Target, the acetolactate synthase small subunit from Permianibacter: MESVMFLTVRNNEGALERLLRVTRHRGFAVQSLQVQNSRSQDIYDVTLRLTGERATENLSRQLGKLVDVMSVNAVAEPMLLRSAV
Starting binder, a nanobody, numbered sequentially along the chain: QVQLQESGGGLVQAGGSLRLSCAASGRIFRLLDMGWFRQAPGKEREFVAAITSNGGSTYDADSVKGRFAISRDNAKNTVYLQMNSLKPEDTAVYYCAALLLGANGPTEILVLYWGQGTQVTVSS

Everything described here, structures and effects alike, is computed by a structural model rather than measured, so take each effect as likely but unverified.

### Candidate 1: L110S

The first replacement is L110S, and it is predicted to bind much worse. Position 110 sits in CDR3, the nanobody's third binding loop. In the parent sequence, Leu110 rests against the target's Arg49, Pro78, Met79 and Leu80. Ser110 gives up all that packing and keeps only a hydrogen bond to Arg49. Further away, the binder's Arg27 loses its salt bridge with the target's Asp45. A small polar side chain is probably a poor substitute for a greasy one beside Pro78, Met79 and Leu80. The parent sequence stays as it is.

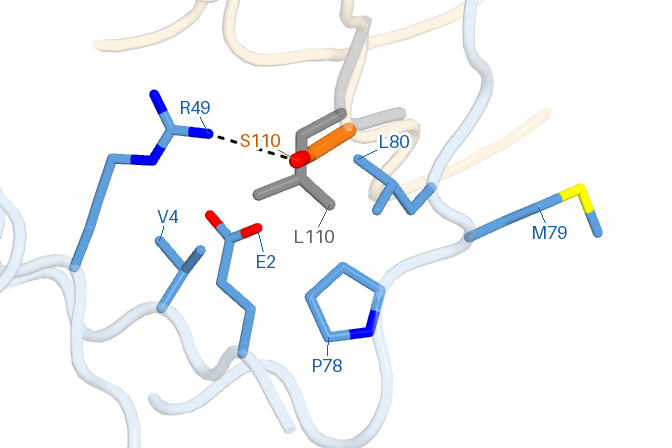
L110S in close-up, with the old side chain in gray, the new one in orange and target residues including Arg49, Pro78, Met79 and Leu80 in blue. Throughout, dashed lines are the polar contacts of just the one model drawn; the description keeps to bonds found in a majority of the models.

### Candidate 2: L112I

Two positions along CDR3 we meet L112I, and computed binding goes down sharply. Leu112 of the binder sits against the target's Val4, Phe6 and Val75, an entirely nonpolar group. Ile112 touches the same three residues. It is also just as greasy as leucine and the same size, differing only in where the side chain branches. So the contacts don't explain the drop, and we should leave it at that. Leu112 remains in the parent sequence.

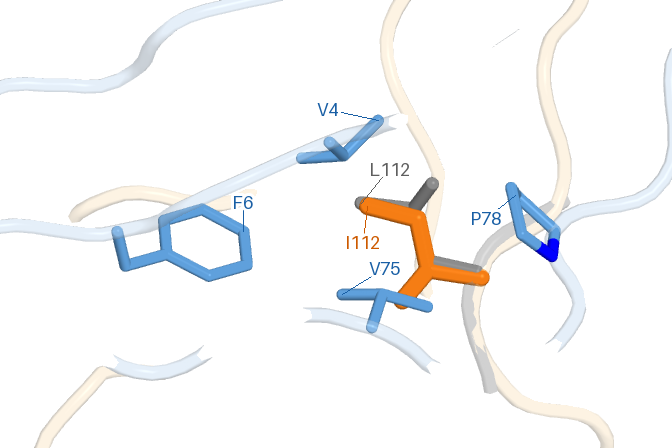
L112I in close-up, beside the target's Val4, Phe6, Val75 and Pro78.

### Candidate 3: V111K

Between those two positions lies Val111, and the replacement is V111K. The predicted effect is strongly negative. Val111 does two jobs in the parent sequence: its backbone hydrogen-bonds with the backbone of the target's Met79, and its side chain packs against the target's Leu81. Lys111 still does both. What changes is the character of the side chain, now long and positively charged, and that is probably a poor match for nonpolar Leu81. In CDR1, the first binding loop, Arg27 also loses its salt bridge with the target's Asp45. Valine is kept.

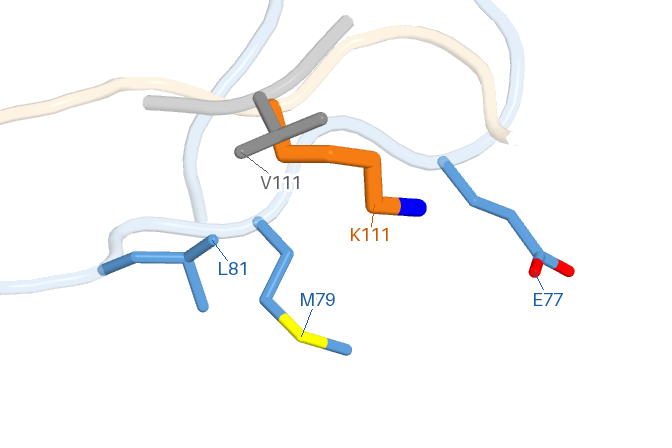
V111K in close-up, with the target's Glu77, Met79 and Leu81.

### Candidate 4: L31F with Y113W

Now two replacements arrive together, L31F in CDR1 and Y113W in CDR3. This candidate is predicted to bind better, so both changes enter the parent sequence. Leu31 of the binder touches the target's Gln36 and Asp45. Phe31 reaches a different and wider set: Phe6, Leu7, Asp45 and Val46. Trp113 packs on the target's Val75, just as Tyr113 did. The binder's Arg27 loses its salt bridge with Asp45 here too, so that loss need not spoil a design. The larger aromatic ring at position 31 may help by covering more nonpolar surface, but the two changes are never separated, and neither can claim the credit.

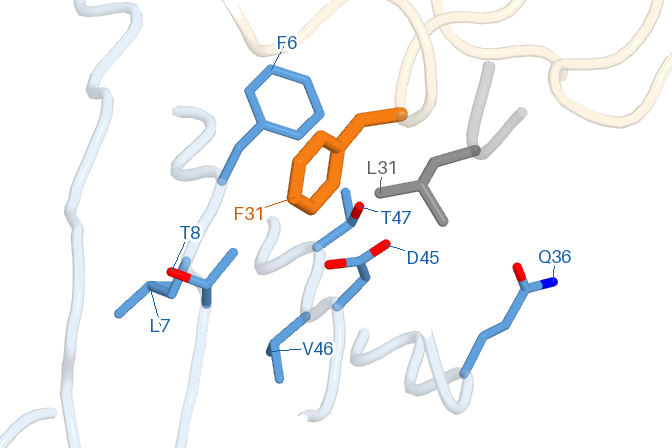
L31F in close-up, with target residues including Phe6, Leu7, Asp45 and Val46.

### Candidate 5: I28T with L110F

The next pair is I28T in CDR1 and L110F in CDR3, and together they are predicted to be badly damaging. Thr28 still touches the target's Phe6 and Asn73, as Ile28 does. In the current parent sequence Leu110 contacts the target's Glu2, Arg49, Pro78, Met79 and Leu80; Phe110 keeps Arg49, Pro78 and Leu80 but loses the other two. The neighbouring Leu100 also lets go of Phe6 and Arg49. Threonine is more polar than isoleucine, which may suit Phe6 less well, yet we can't say which replacement does the harm. Neither is carried forward.

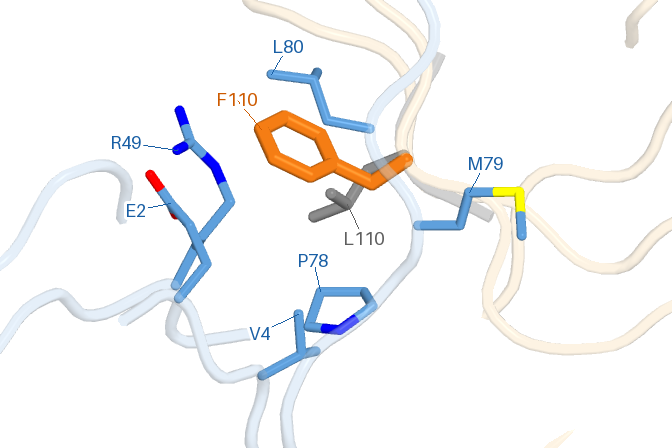
L110F in close-up, with target residues including Glu2, Arg49, Pro78, Met79 and Leu80.

### Candidate 6: F31P

Back in CDR1, F31P stands alone, and it is predicted to bind worse. Phe31 contacts the target's Phe6, Leu7, Asp45 and Val46. Pro31 holds no steady contact with the target at all. The loss spreads to the binder's Leu100, in CDR3, which no longer touches Phe6, Thr47 or Arg49. The likely reason is size: proline is much smaller than phenylalanine and has no aromatic ring to lay against this surface. Phe31 stays in the parent sequence.

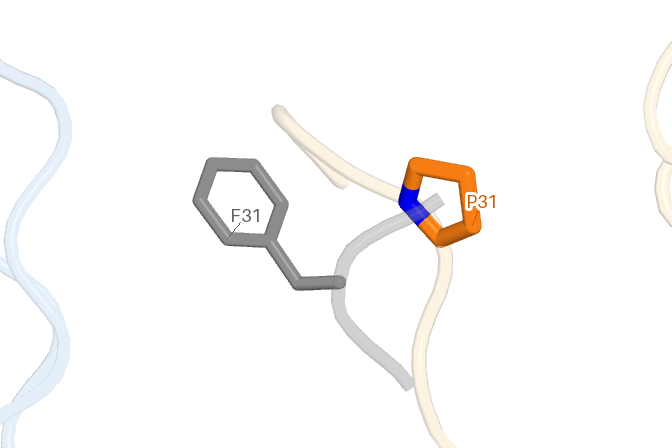
F31P, with the old binder laid onto the new pose and no target residue close enough to be drawn.

### Candidate 7: L110A

Here position 110 is cut down by L110A, and the replacement is predicted to be tolerated, with binding about the same. That is curious, because Ala110 touches only the target's Pro78, where Leu110 touches five residues. The binder's Leu112 picks up Pro78 but drops Val4. The contacts alone would suggest a loss, so they don't account for this result. Still, alanine is small but nonpolar, which hints that polarity matters here as well as size. With no gain predicted, Leu110 stays.

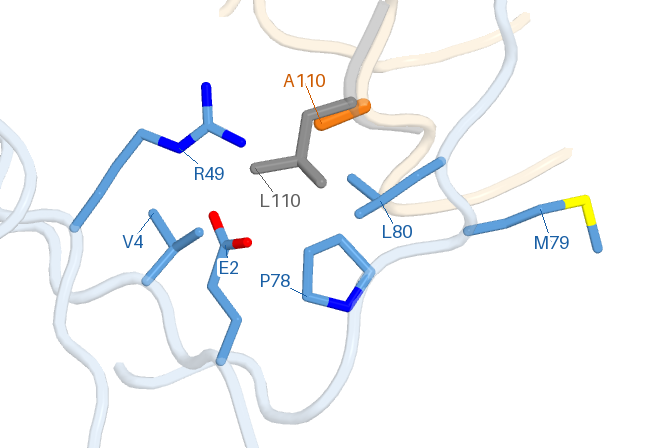
L110A in close-up, with target residues including Glu2, Arg49, Pro78, Met79 and Leu80.

### Candidate 8: L110H

The same position now takes L110H, and computed binding falls a long way. His110 keeps contact with the target's Arg49 and Leu80, while the contacts with Glu2, Pro78 and Met79 disappear. Leu112 again gains Pro78 and loses Val4, exactly as it does with alanine, so that shift is unlikely to be the cause. Histidine is aromatic, but it is also polar, and that probably suits the nonpolar part of this site poorly. The parent sequence is unchanged.

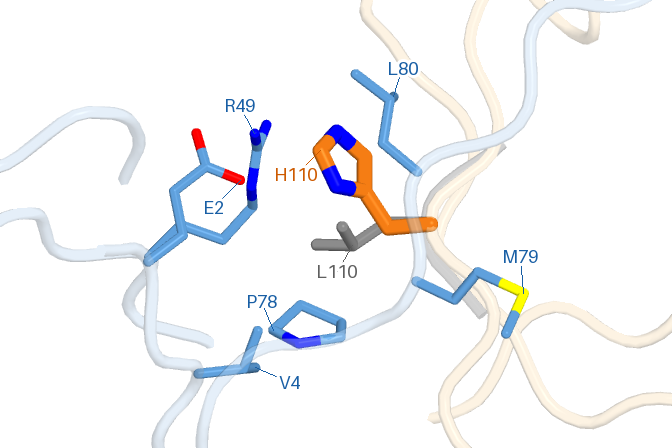
L110H in close-up, with target residues including Glu2, Arg49, Pro78, Met79 and Leu80.

### Candidate 9: L110W

One more replacement at this position, L110W, is predicted to be advantageous, and it joins the parent sequence. Trp110 packs on the target's Arg49, Pro78 and Leu80, and it adds a hydrogen bond to Glu2. It gives up Leu110's contact with Met79. Nearby, the binder's Leu112 gains Pro78. Tryptophan is large, aromatic and mostly nonpolar, yet it can also hydrogen-bond, so it plausibly serves both the greasy residues and the acidic one. Because this replacement is made alone, the predicted gain belongs to it.

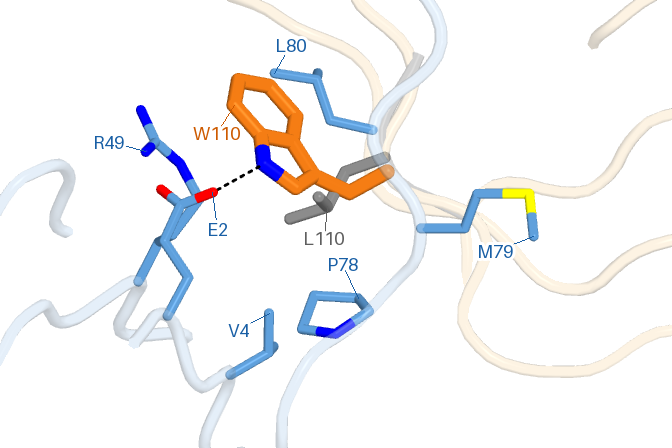
L110W in close-up, with target residues including Glu2, Arg49, Pro78 and Leu80.

### Candidate 10: I28V with W110F

I28V and W110F come as a pair, and the predicted effect is negative. In CDR1, Val28 touches the target's Phe6 and Asn73, the same two residues as Ile28. In CDR3, Phe110 holds on to Arg49, Pro78 and Leu80 but loses the hydrogen bond to Glu2. That fits the chemistry, since phenylalanine has a ring but no polar group to bond with. Valine is also slightly smaller than isoleucine, so part of the drop could come from position 28. The parent sequence keeps Ile28 and Trp110.

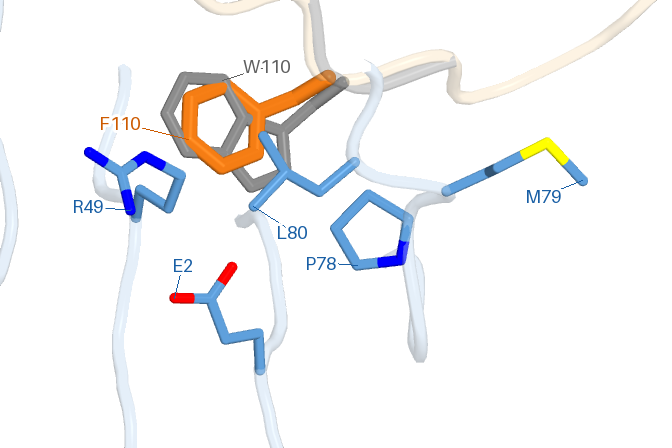
W110F in close-up, with the target's Glu2, Arg49, Pro78, Met79 and Leu80.

### Candidate 11: R30S with L112E

This candidate carries R30S in CDR1 and L112E in CDR3, and it is predicted to bind far less well. The binder also settles in a different pose, so contacts can't be matched one for one. Arg30 packs on the target's Asp45 and forms a salt bridge with it; Ser30, which has no charge, makes no steady contact. Leu112 touches Val4, Phe6, Val75 and Pro78, whereas Glu112 keeps only Phe6, plus a hydrogen bond from its backbone to Asn73. A lost charge pair and a negative charge in a nonpolar patch could each hurt, and the pair doesn't tell us which dominates. Both positions stay as they were.

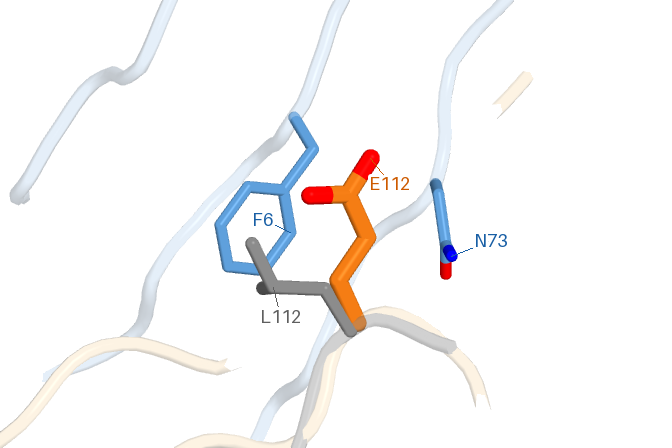
L112E, with the old binder laid onto the new pose beside the target's Phe6 and Asn73.

### Candidate 12: L32E

L32E is a single replacement in CDR1, and it is predicted to be severely damaging. In the parent sequence, Leu32 packs on the target's Phe6. With Glu32, the model can't settle with confidence on how the binder sits, so there are no new contacts worth reading. The simplest inference is that a negatively charged side chain is a poor partner for the nonpolar ring of Phe6. Leu32 is retained.

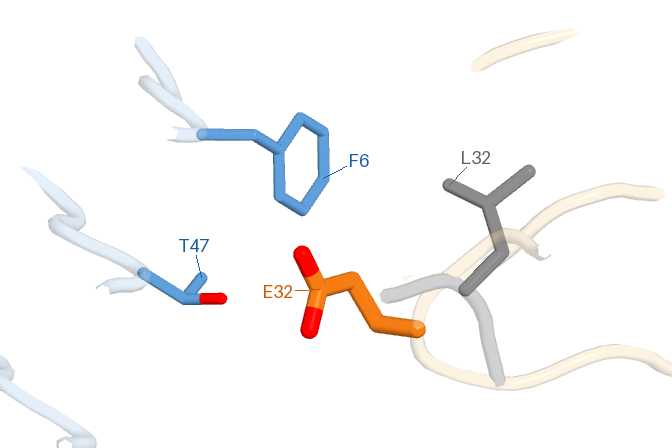
L32E, with the variant laid onto the earlier design's pose near the target's Phe6 and Thr47.

### Candidate 13: W110K

At position 110 we now have W110K, and computed binding goes down steeply. Lys110 does find a partner: it forms a salt bridge with the target's Glu2, and it still touches Pro78 and Leu80. But it also brings its positive charge close to the target's Arg49, which is positive too. Leu100 and Leu112 of the binder lose Thr47 and Val4. Repulsion from Arg49, together with the loss of the aromatic ring, probably outweighs the new salt bridge. Trp110 stays.

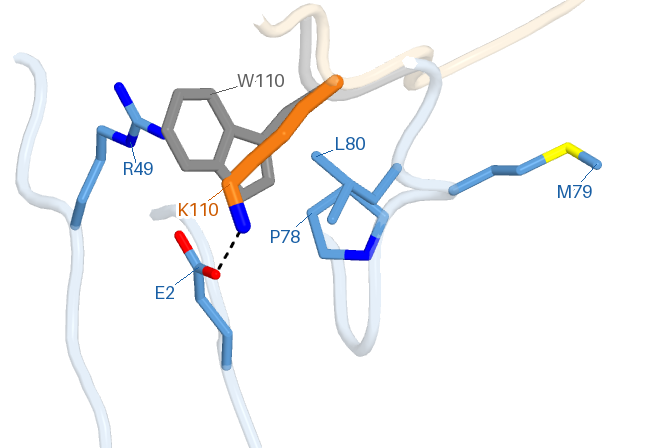
W110K in close-up, with the target's Glu2, Arg49, Pro78, Met79 and Leu80.

### Candidate 14: L112V

L112V trims a single carbon from the side chain, and the replacement is predicted to bind much worse. Leu112 reaches the target's Val4, Phe6, Val75 and Pro78. Val112 reaches only Val75. Valine is just as nonpolar in kind, so the likely problem is size: the shorter side chain leaves three of the four contacts unmade. The parent sequence keeps leucine here.

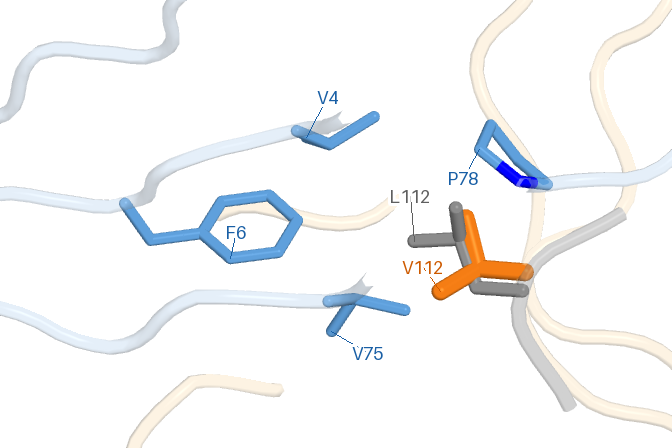
L112V in close-up, with the target's Val4, Phe6, Val75 and Pro78.

### Candidate 15: I109V with W110L

Two neighbours in CDR3 change together, I109V and W110L, and the pair is predicted to bind worse. Val109 keeps the backbone-to-backbone hydrogen bond that Ile109 makes with the target's Leu81. Leu110 still packs on Arg49, Pro78 and Leu80, but the hydrogen bond to Glu2 is gone, and the binder's Leu112 loses Pro78. Leucine can't hydrogen-bond through its side chain, which may explain part of the drop, though the share due to I109V is unknown. Neither change is kept.

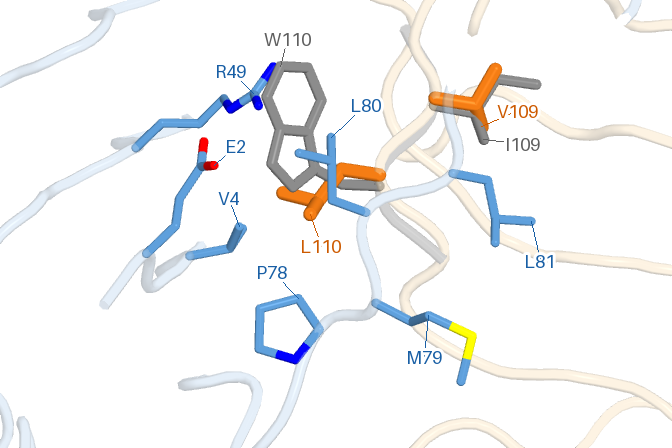
W110L and I109V in close-up, with target residues including Glu2, Arg49, Pro78, Leu80 and Leu81.

### Candidate 16: I28T with I109W

I28T returns, now beside I109W, and the predicted effect is heavily negative. Thr28 again keeps the contacts with the target's Phe6 and Asn73. Trp109 keeps the backbone bond with Leu81 and even packs on that residue. The costs show up next door: Trp110 loses its hydrogen bond to Glu2, and Leu112 loses Val75. A side chain as bulky as tryptophan may disturb its neighbours in the loop, but with two changes at once that stays a guess. The parent sequence doesn't move.

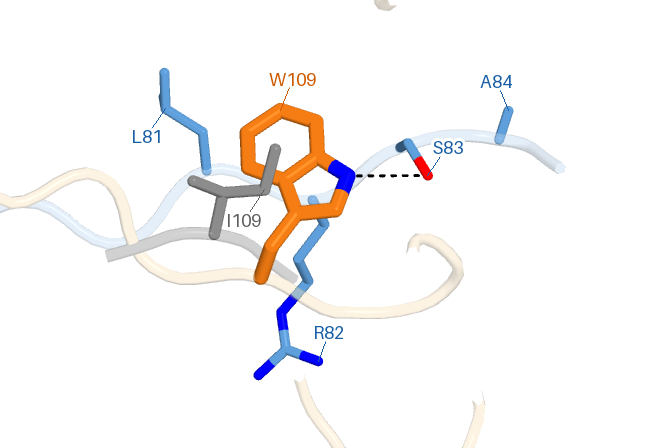
I109W in close-up, with the target's Leu81, Arg82, Ser83 and Ala84.

### Candidate 17: E108F with W110H

E108F and W110H, both in CDR3, are together predicted to be highly damaging. Glu108 of the binder forms a salt bridge with the target's Arg82; Phe108 can only pack against it, having no charge to offer. His110 touches Leu80 alone, losing the bond to Glu2 and the packing on Arg49 and Pro78. Leu112 drops Val4 and Val75 as well. Both replacements give up interactions, so the blame can't be divided. Glu108 and Trp110 remain.

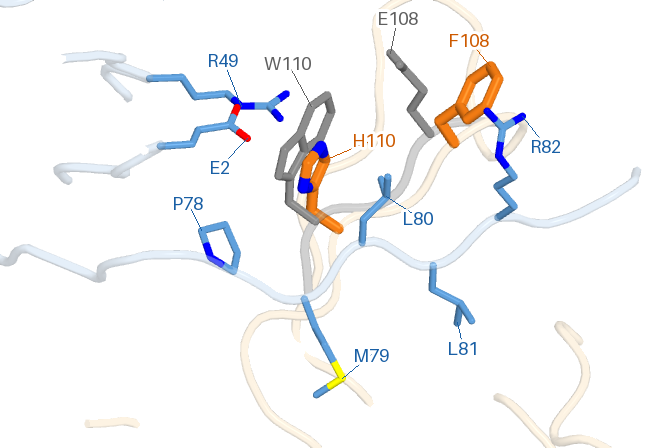
W110H and E108F in close-up, with target residues including Glu2, Arg49, Pro78, Leu80 and Arg82.

### Candidate 18: R30K with L112W

R30K and L112W come together, and this candidate is predicted to bind much worse. Lys30 preserves both the packing and the salt bridge with the target's Asp45, as its positive charge would suggest. Trp112 keeps all four of leucine's contacts and adds a hydrogen bond to the backbone of Ala76. Elsewhere, Leu100 loses Val4 and Thr47, and Glu108 loses its salt bridge with Arg82. Tryptophan may simply be too large for this spot, though the local contacts don't show it. Neither replacement is adopted.

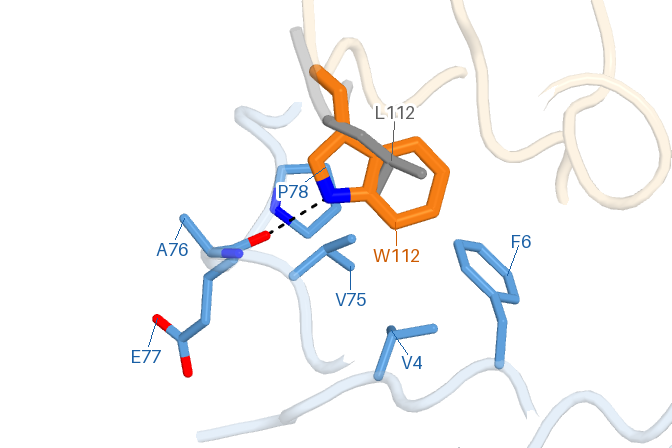
L112W in close-up, with target residues including Val4, Phe6, Val75, Ala76 and Pro78.

### What this target wants from a binder

The best design overall is the parent sequence as it now stands, with L31F, Y113W and L110W, and it is predicted to bind far better than the start: QVQLQESGGGLVQAGGSLRLSCAASGRIFRFLDMGWFRQAPGKEREFVAAITSNGGSTYDADSVKGRFAISRDNAKNTVYLQMNSLKPEDTAVYYCAALLLGANGPTEIWVLWWGQGTQVTVSS

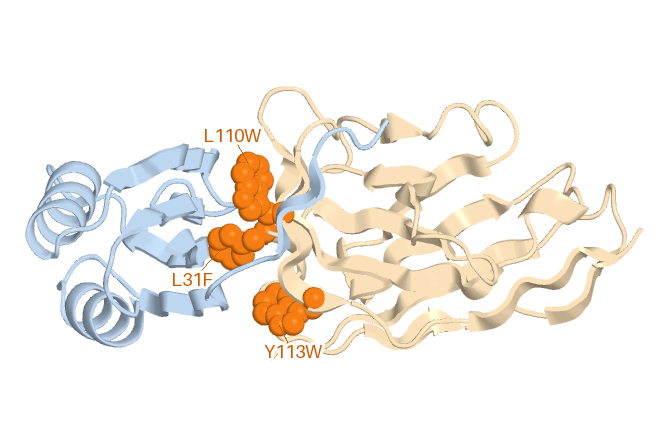
The whole final complex, with the target in pale blue, the binder in pale orange and the side chains that differ from the start as orange spheres.

The predictions favor a CDR3 that is nonpolar where it meets the target's nonpolar residues. Position 112 wants leucine: isoleucine and valine each fail alone, while glutamate and tryptophan fail in pairs. Position 110 favors tryptophan, which packs on Arg49, Pro78 and Leu80 and bonds to Glu2. Alanine there matches leucine, but serine, histidine and lysine are strongly disfavored. Position 111 favors valine over lysine.

In CDR1, position 32 calls for a nonpolar side chain against Phe6, not a negative charge. Phenylalanine at 31 is favored over proline; its advantage over leucine is less certain, because it arrives with Trp113.

Charge seems useful at the edges, with Arg30 facing Asp45 and Glu108 facing Arg82, but both were changed only in pairs, so hold that lesson loosely. The same caution covers positions 28 and 109. Above all, the predictions advise against putting polar or charged side chains into the nonpolar patch, and against trusting contacts alone, since some replacements keep every contact and still fare much worse.